# Side-chain replacements in a minibinder against deoxycytidylate deaminase

The target was deoxycytidylate deaminase, an enzyme of nucleotide metabolism, and the sequence used may represent one domain of it. Its binding site was a largely helical surface, rich in nonpolar residues and bordered by a short loop and strand.

Target sequence: MKTLYIAGPMTGHPELNYPAFNEAADQLRRAGYQVLNPAEHEKPCENPEWEDWMKEALGAVLRADAIATLPRWTGSRGAIVELAVAGALGKPHGPIGYWIKRAQQIGAN

Starting binder, 79 residues: MSALAKAAINYFIVEKDGAKSKELKKKTEKEFRKAFVEFLSGGDDDDDDDDDDAEEALKIINFKDLRIAFSILIKLLNQ

Co-folded model of the target and the binder:
């Protein structure tokens, strides 16, 4: 069972872009993946700074097998960092549709 | 350790070795950018617009953020 971390833009979007993260998580879970979804993560402390959130995110990236990217993740400060770390860890990446298609190809028995 | 990890560590070490020239810092940053582009473009799936994604990410990339993130990563790996 492959665990995917969802990377994408949050800050500066309506509702922190949570609907997009949650829909992607639902689609990936229905496809058979385990999903680490940042939109479901509670605050790491009372008044978190960027570094506090990044520590939690990188812990999740470490636990994940691969990264699933939302549209426009390349405009996100946090997502770019998460992808750079994932790359340093040798973890594959791809958009949500790639992972769904891959699961359909593997799980079609 | 991946090429991207090695490039990130070289950047972090060069910064700590504060006596090194600006030329060496620029070279290390260039090597990191190259490795990151290769990662984004050459992932397990070769989608149509990977080159555009890499170019967009390079416009936003912040090396101070990366230094913090890789410092966190090293600490997490040493736990």
């Amino acid at each position: 069972m492959k665990t995917l971390y969802i990377a994408g833009p949050m800050t500066g979007h309506p509702e922190l872009n949570y609907p997009a993260f949650n829909e992607a998580a639902d689609q990936l879970r229905r496809a058979g993946y385990q999903v680490l979804n940042p939109a479901e993560h509670e605050k790491p402390c009372e008044n978190p700074e960027w570094e506090d959130w990044m520590k939690e995110a990188l812990g999740a990236v470490l636990r994940a097998d691969a990264i699933a990217t939302l549209p426009r993740w390349t405009g996100s400060r946090g997502a770019i960092v998460e992808l750079a770390v994932a790359g340093a860890l040798g973890k594959p990446h791809g958009p949500i549709g790639y992972w769904i298609k891959r699961a359909q190809q593997i799980g079609a028995n | 350790m991946s090429a991207l990890a090695k490039a990130a560590i070289n950047y972090f070490i060069v910064e700590k070795d504060g006596a090194k020239s600006k030329e060496l810092k620029k070279k290390t940053e260039k090597e990191f950018r190259k490795a990151f582009v290769e990662f984004l473009s050459g992932g397990d799936d070769d989608d149509d617009d990977d080159d555009d994604d890499a170019e967009e990410a390079l416009k936003i990339i912040n090396f101070k953020d990366l230094r913090i993130a890789f410092s966190i990563l090293i600490k997490l790996l040493n736990q």

All structures and outcomes here were computed, and none has been tested experimentally. Each round altered the current lead, meaning the best binder so far, and was compared with it.

## Round 1: F70L

Variant F70L had lower predicted affinity than the starting design. Phe70, in the binder's fourth helix, had rested against target Val85 and Ala88, whereas leucine made no lasting contact. The smaller side chain probably could not reach this patch.

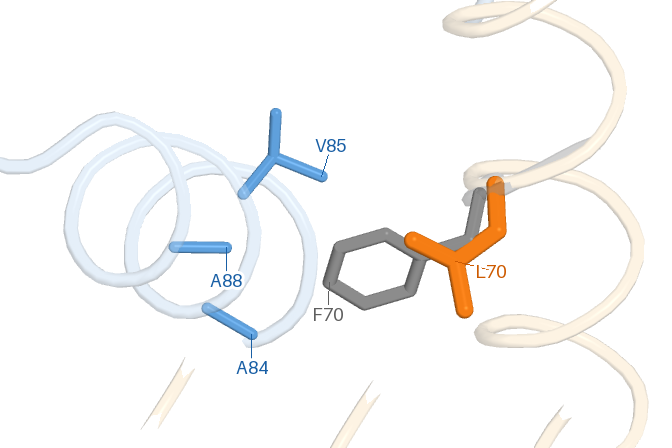
F70L near target Ala84, Val85 and Ala88, with the old side chain gray, the new one orange and target residues blue. These views use one predicted model apiece and draw its polar contacts as dashes; the text goes by what most predictions agree on, which may be fewer bonds.

## Round 2: F70I

Against the target, the F70I form was predicted to perform worse than the current lead. Isoleucine also failed to hold Val85 and Ala88, and binder Leu73 lost target Leu89. Hydrophobicity alone therefore seemed insufficient at position 70 without the ring's reach.

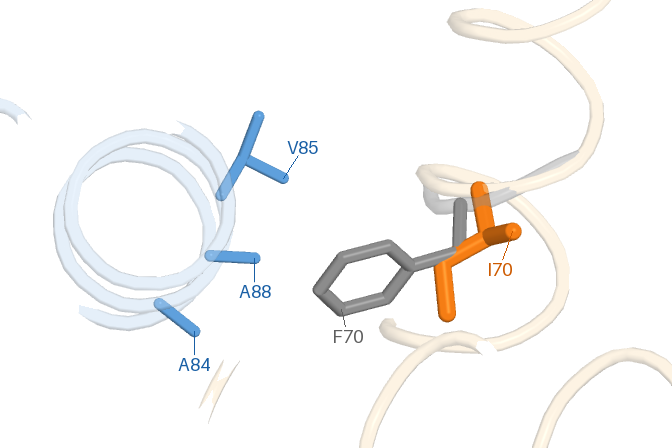
F70I beside target Ala84, Val85 and Ala88.

## Round 3: L4M, L40A, I72V and L77F

For L4M, L40A, I72V and L77F together, predicted binding was lower. In the fourth helix, the shorter Val72 gave up target Met54, while the larger Phe77 added target Leu89. Binder Met4 traded target Ala88 for Ala84, and binder Ala40 retained target Trp73. Elsewhere, the binder's grip on target Thr74 and Ile80 thinned. No single replacement could be blamed.

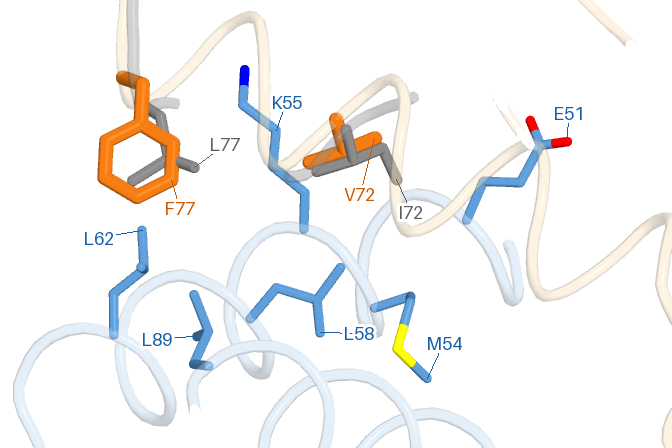
I72V and L77F with target Met54, Lys55, Leu58, Leu62 and Leu89.

## Round 4: A69Q

After A69Q, the binder was expected to bind far more loosely. Ala69, in the fourth helix, had only grazed target Met54, Leu58, Val81 and Val85, yet the variant could not be placed reliably on the target. A long, polar glutamine probably fitted poorly into this confined, nonpolar space.

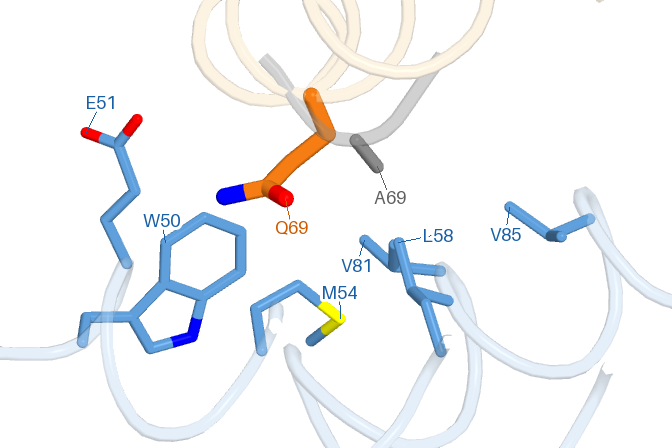
A69Q laid onto the earlier design's pose, among target Met54, Leu58, Val81 and Val85.

## Round 5: L4E, F36Y, E56M and A69V

The variant carrying L4E, F36Y, E56M and A69V had sharply reduced predicted affinity. No dependable complex emerged. Binder Leu4 had covered target Gly87 and Ala88, binder Phe36 had met Ile80 and Ala84, and binder Glu56 had skimmed Thr74. A charge at position 4 or crowding at position 69 were plausible causes, but neither was isolated.

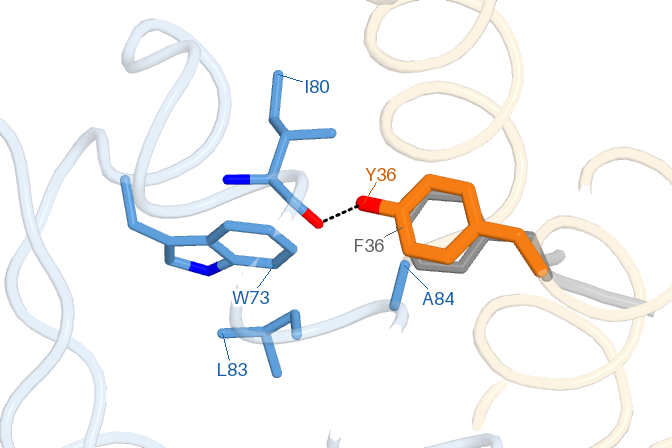
F36Y near target Trp73, Ile80, Leu83 and Ala84.

## Round 6: F32Q

Against the target, the F32Q form was predicted to perform much worse than the current lead. Its binding position was uncertain. Phe32, in the binder's second helix, had made only marginal contact with target Ala84, too little to explain the loss. The ring may instead have supported the binder's own core.

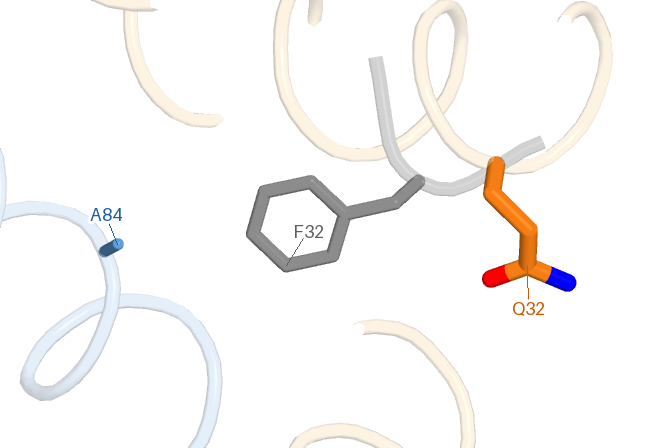
F32Q laid onto the earlier design's pose, beside target Ala84.

## Round 7: F36M, D45L, I68L and L76G

For F36M, D45L, I68L and L76G combined, computed binding was far lower. The complex could not be modelled with confidence. Binder Asp45 had made no stable contact, but the other replacements altered packing against target Ile80 and Ala84 (position 36), Trp50 and Glu51 (68), and Leu58 and Leu62 (76). Glycine, which lacks a side chain and destabilizes helices, was one possible cause.

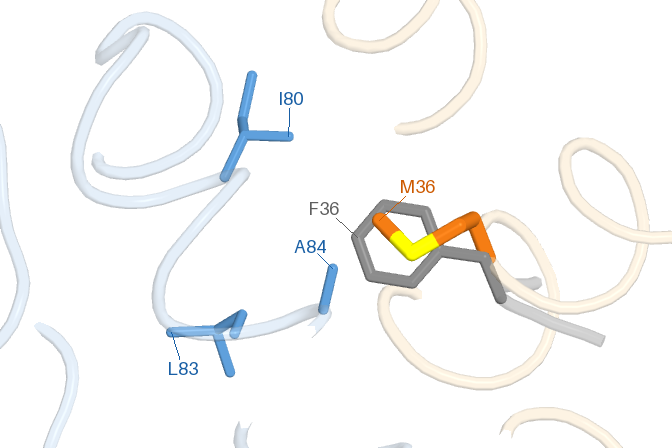
F36M with target Ile80, Leu83 and Ala84.

## Round 8: D53H

After D53H, the binder was expected to bind more loosely. Histidine, in the third helix, lay against target Thr74 as aspartate had. Elsewhere, binder Phe39 lost its backbone hydrogen bond to target His93, and the fourth helix lost some packing on target Val81 and Leu62. New contacts with target Arg77, Val81 and Ala84 apparently did not compensate.

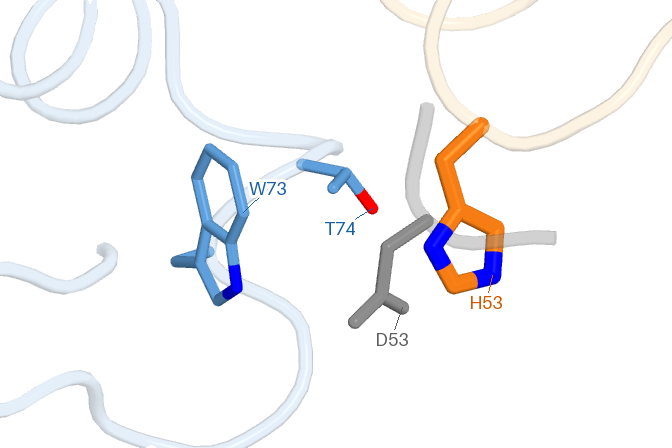
D53H beside target Trp73 and Thr74.

## Round 9: F36Y

Variant F36Y had higher predicted affinity than the current lead. Tyrosine, in the second helix, preserved the ring's packing on target Ile80 and Ala84, added Leu83 and formed a hydrogen bond to the Ile80 backbone. A hydroxyl with a ready partner probably outweighed the contacts that binder Leu73 and Leu76 lost with target Leu62. This suggested that the other replacements had driven the loss in round 5. F36Y was carried forward.

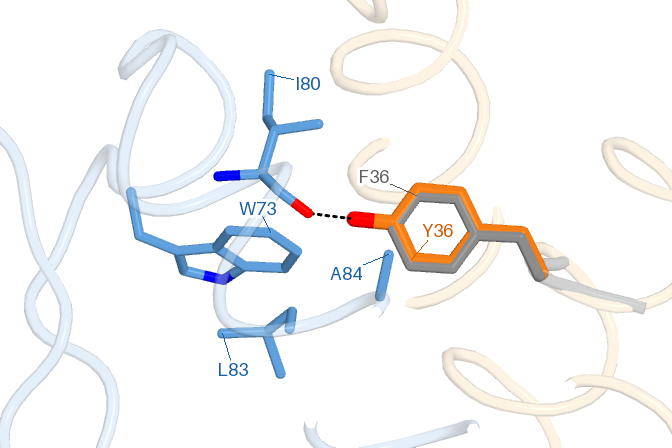
F36Y alongside target Trp73, Ile80, Leu83 and Ala84.

## Round 10: A57V

Against the target, the A57V form was predicted to perform about on a par with the current lead. Valine, in the third helix, kept alanine's contacts with target Thr74 and Ile80 and also reached Trp73. Binder Tyr36 gained a hydrogen bond to the target's Ala84 backbone. These additions brought no clear benefit, and the lead was unchanged.

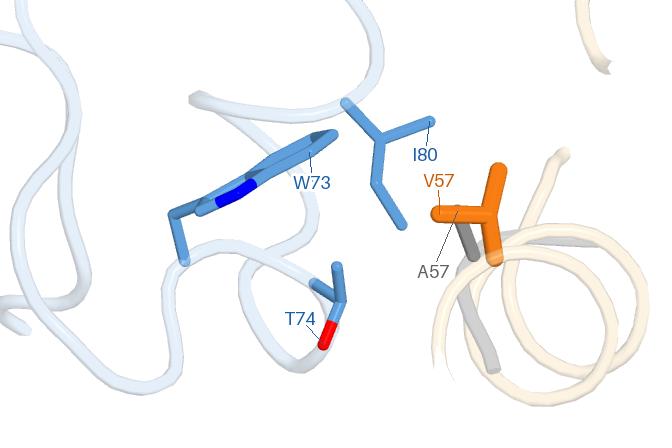
A57V with target Trp73, Thr74 and Ile80.

## Round 11: F39Q, D45V and D53Y

For F39Q, D45V and D53Y together, modelled binding was lower. Phe39, in the second helix, had spanned target Leu83, Gly87 and His93. Glutamine kept only Gly87, bonding to its backbone, and the backbone hydrogen bond to His93 disappeared. Binder Tyr53 merely brushed target Thr74, and binder Val45 made no lasting contact. Removing the ring at position 39 was a likely, though unisolated, cause.

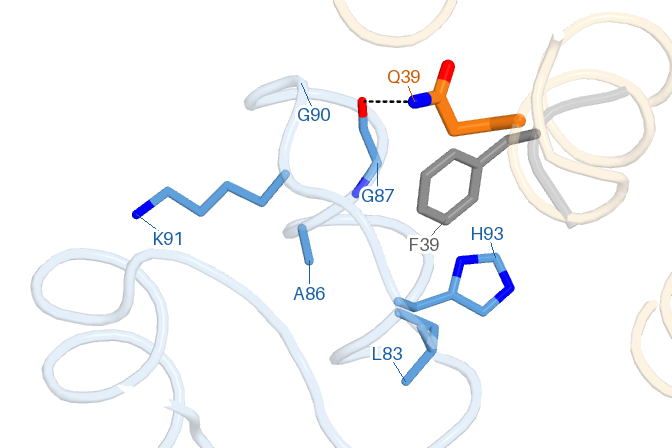
F39Q near target Leu83, Gly87, Lys91 and His93.

## Round 12: A57W, I61M, I68K and L76N

After A57W, I61M, I68K and L76N, the binder was expected to bind much more loosely. Binder Trp57 and Met61 retained their predecessors' contacts around target Ile80. Binder Lys68 formed a salt bridge with target Glu51 but lost Trp50, while binder Asn76 exchanged target Leu58 for Leu62. Binder Ile72 and Leu77 also lost packing. Polar side chains may have suited the fourth helix's nonpolar face poorly, although the bulky tryptophan could also have contributed.

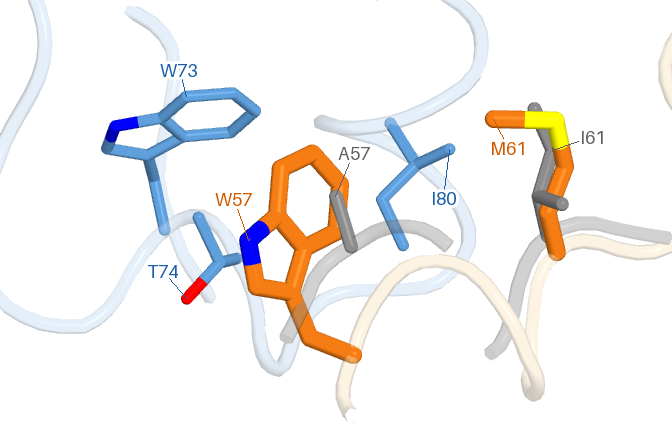
A57W and I61M beside target Trp73, Thr74 and Ile80.

## Round 13: F39Y, D45S and I60N

The variant carrying F39Y, D45S and I60N had increased predicted affinity relative to the current lead. Binder Tyr39 kept all of phenylalanine's contacts and added a hydrogen bond to the backbone of target Lys91. Asn60, in the third helix, exchanged packing on target Gly75 and Ile80 for a hydrogen bond to the Thr74 backbone. Binder Ser45 made no stable contact. Either new bond may have helped, and all three replacements were retained.

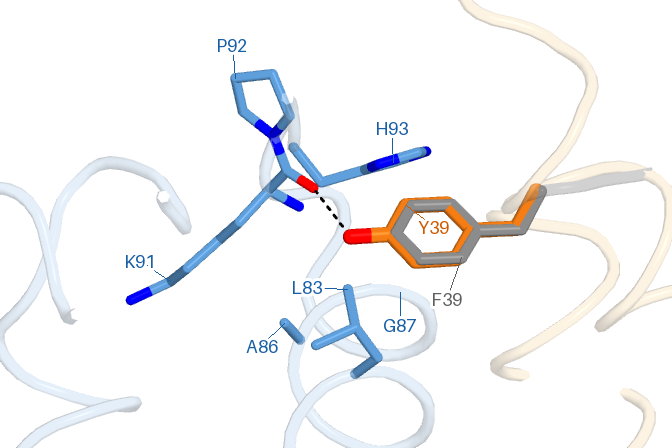
F39Y with target Leu83, Gly87, Lys91 and His93.

## Round 14: Y36W, A69Q and L73I

Against the target, the form with Y36W, A69Q and L73I was predicted to perform far worse than the current lead. No reliable binding arrangement was found. Tryptophan removed the hydroxyl of binder Tyr36, and isoleucine reshaped a side chain that had met target Leu62, Val85 and Leu89. A69Q, already damaging alone, may have been enough to explain the result.

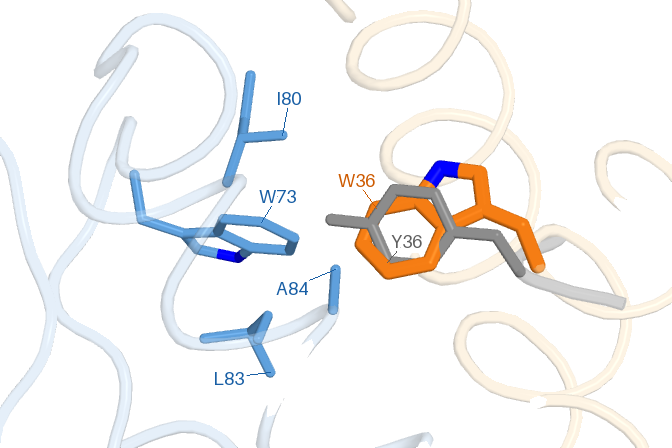
Y36W near target Trp73, Ile80, Leu83 and Ala84.

## Round 15: L4F, Y36L and F70I

For L4F, Y36L and F70I combined, predicted binding was much lower. Binder Phe4 kept leucine's contacts with target Ala84, Gly87 and Ala88. Binder Leu36, however, retained only Ala84, losing Ile80, Leu83 and the hydrogen bond, and binder Ile70 again made no lasting contact. Removing both aromatic rings probably left the target's helix poorly covered.

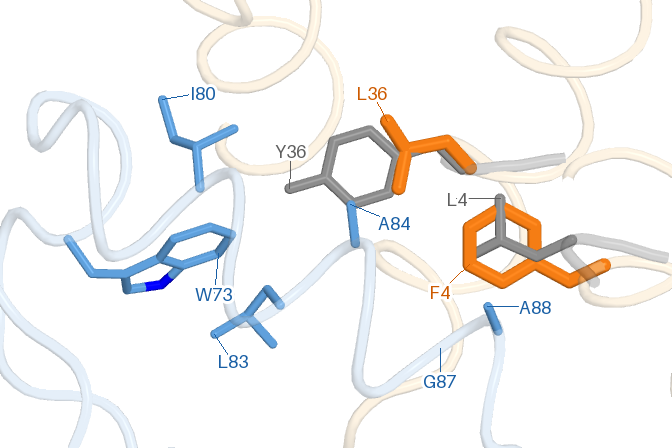
L4F and Y36L with target Ile80, Leu83, Ala84, Gly87 and Ala88.

## Round 16: D44E, A57V, F63M and R67Y

After D44E, A57V, F63M and R67Y, the binder was expected to bind more tightly. Unlike aspartate, Glu44 in the binder's loop engaged the target, lying against Tyr98 and forming a backbone-to-backbone hydrogen bond with His93. Neighboring binder Gly43 also bonded to His93. Binder Val57 added target Ile80, while binder Met63 and Tyr67, like their predecessors, made no stable contact.

Binder Tyr36 gained a bond to the target's Ala84 backbone but lost packing on Ile80, and binder Phe70 lost Ala88. Since A57V had been neutral in an earlier lead, the newly engaged loop was a plausible but unconfirmed source of the gain. All four replacements were carried forward.

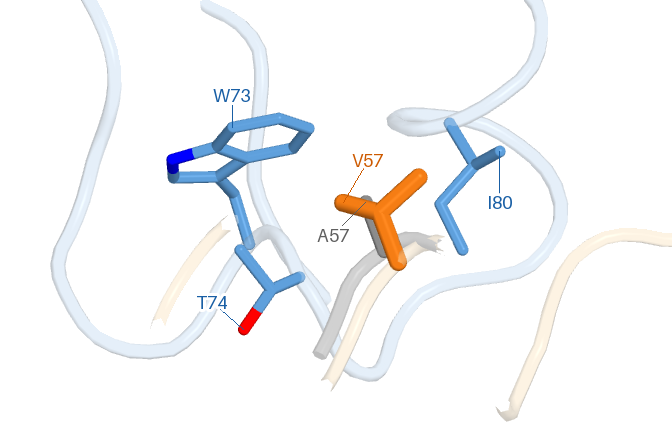
A57V against target Trp73, Thr74 and Ile80.

## Round 17: K25I

Variant K25I had lower predicted affinity than the current lead. Neither lysine nor isoleucine at this position in the second helix made lasting contact with the target, so the contacts did not explain the decrease.

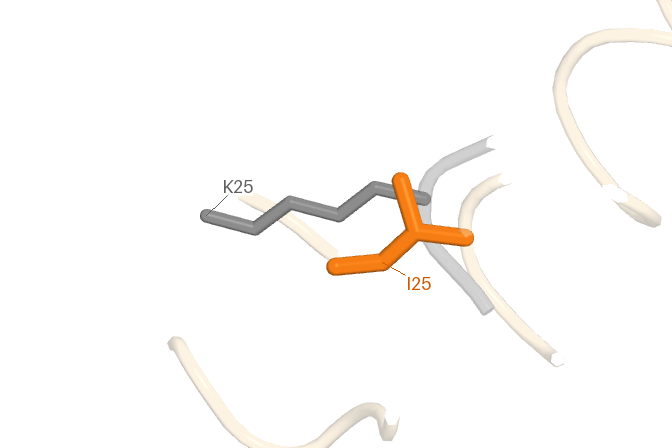
K25I, with no target residue close enough to be drawn.

## Round 18: V57K, A69Q and L73K

Against the target, the form with V57K, A69Q and L73K was predicted to perform much worse than the current lead. Its placement was unresolved. The lysines put charges where binder Val57 had met target Trp73, Thr74 and Ile80, and where binder Leu73 had met Leu62, Val85 and Leu89. Burying them would probably be costly, but A69Q obscured their separate effects.

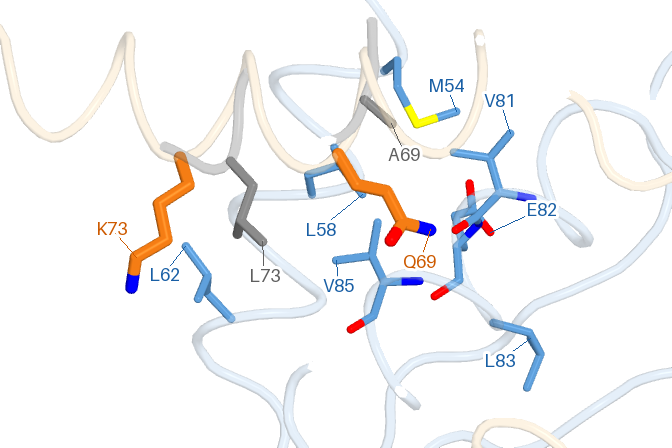
L73K and A69Q laid onto the earlier design's pose, near target Met54, Leu58, Leu62, Val81 and Val85.

## Final design

The best design came from round 16 and carried F36Y, F39Y, D44E, D45S, A57V, I60N, F63M and R67Y. It was predicted to bind far better than the starting design, with a confidently modelled interface.

Final sequence: MSALAKAAINYFIVEKDGAKSKELKKKTEKEFRKAYVEYLSGGESDDDDDDDDAEEVLKNINMKDLYIAFSILIKLLNQ

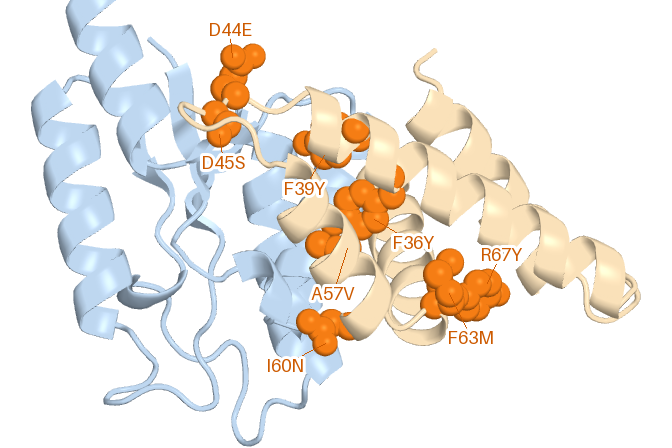
The whole final complex, with the target pale blue, the binder pale orange and side chains that differ from the start as orange spheres.

## What the target wants from a binder

The predictions favored aromatic rings along the target helix running from Ile80 to Ala88. Tyrosine at binder position 36 combined packing with hydrogen bonds to the target's backbone, and phenylalanine at 70 reached Val85 where leucine and isoleucine did not. Tyr39, Asn60 and Glu44 in the binder bonded to the backbone of target Lys91, Thr74 and His93, respectively, although each was favored only as part of a group.

Nonpolar side chains carried much of the remaining modelled interface. Binder Ile72, Leu73, Leu76 and Leu77 together covered target Met54, Leu58, Leu62, Val85 and Leu89, while binder Leu4 covered Gly87 and Ala88, and binder Val57 met Trp73 and Ile80. Binder Asp65 supplied a salt bridge to target Arg77.

The predictions also favored keeping Ala69, Phe32, Asp53 and Lys25 in the binder, however slight their contact with the target. They argued against removing the interface rings, enlarging position 69 and, less directly, putting polar or charged groups on the nonpolar face of the fourth helix.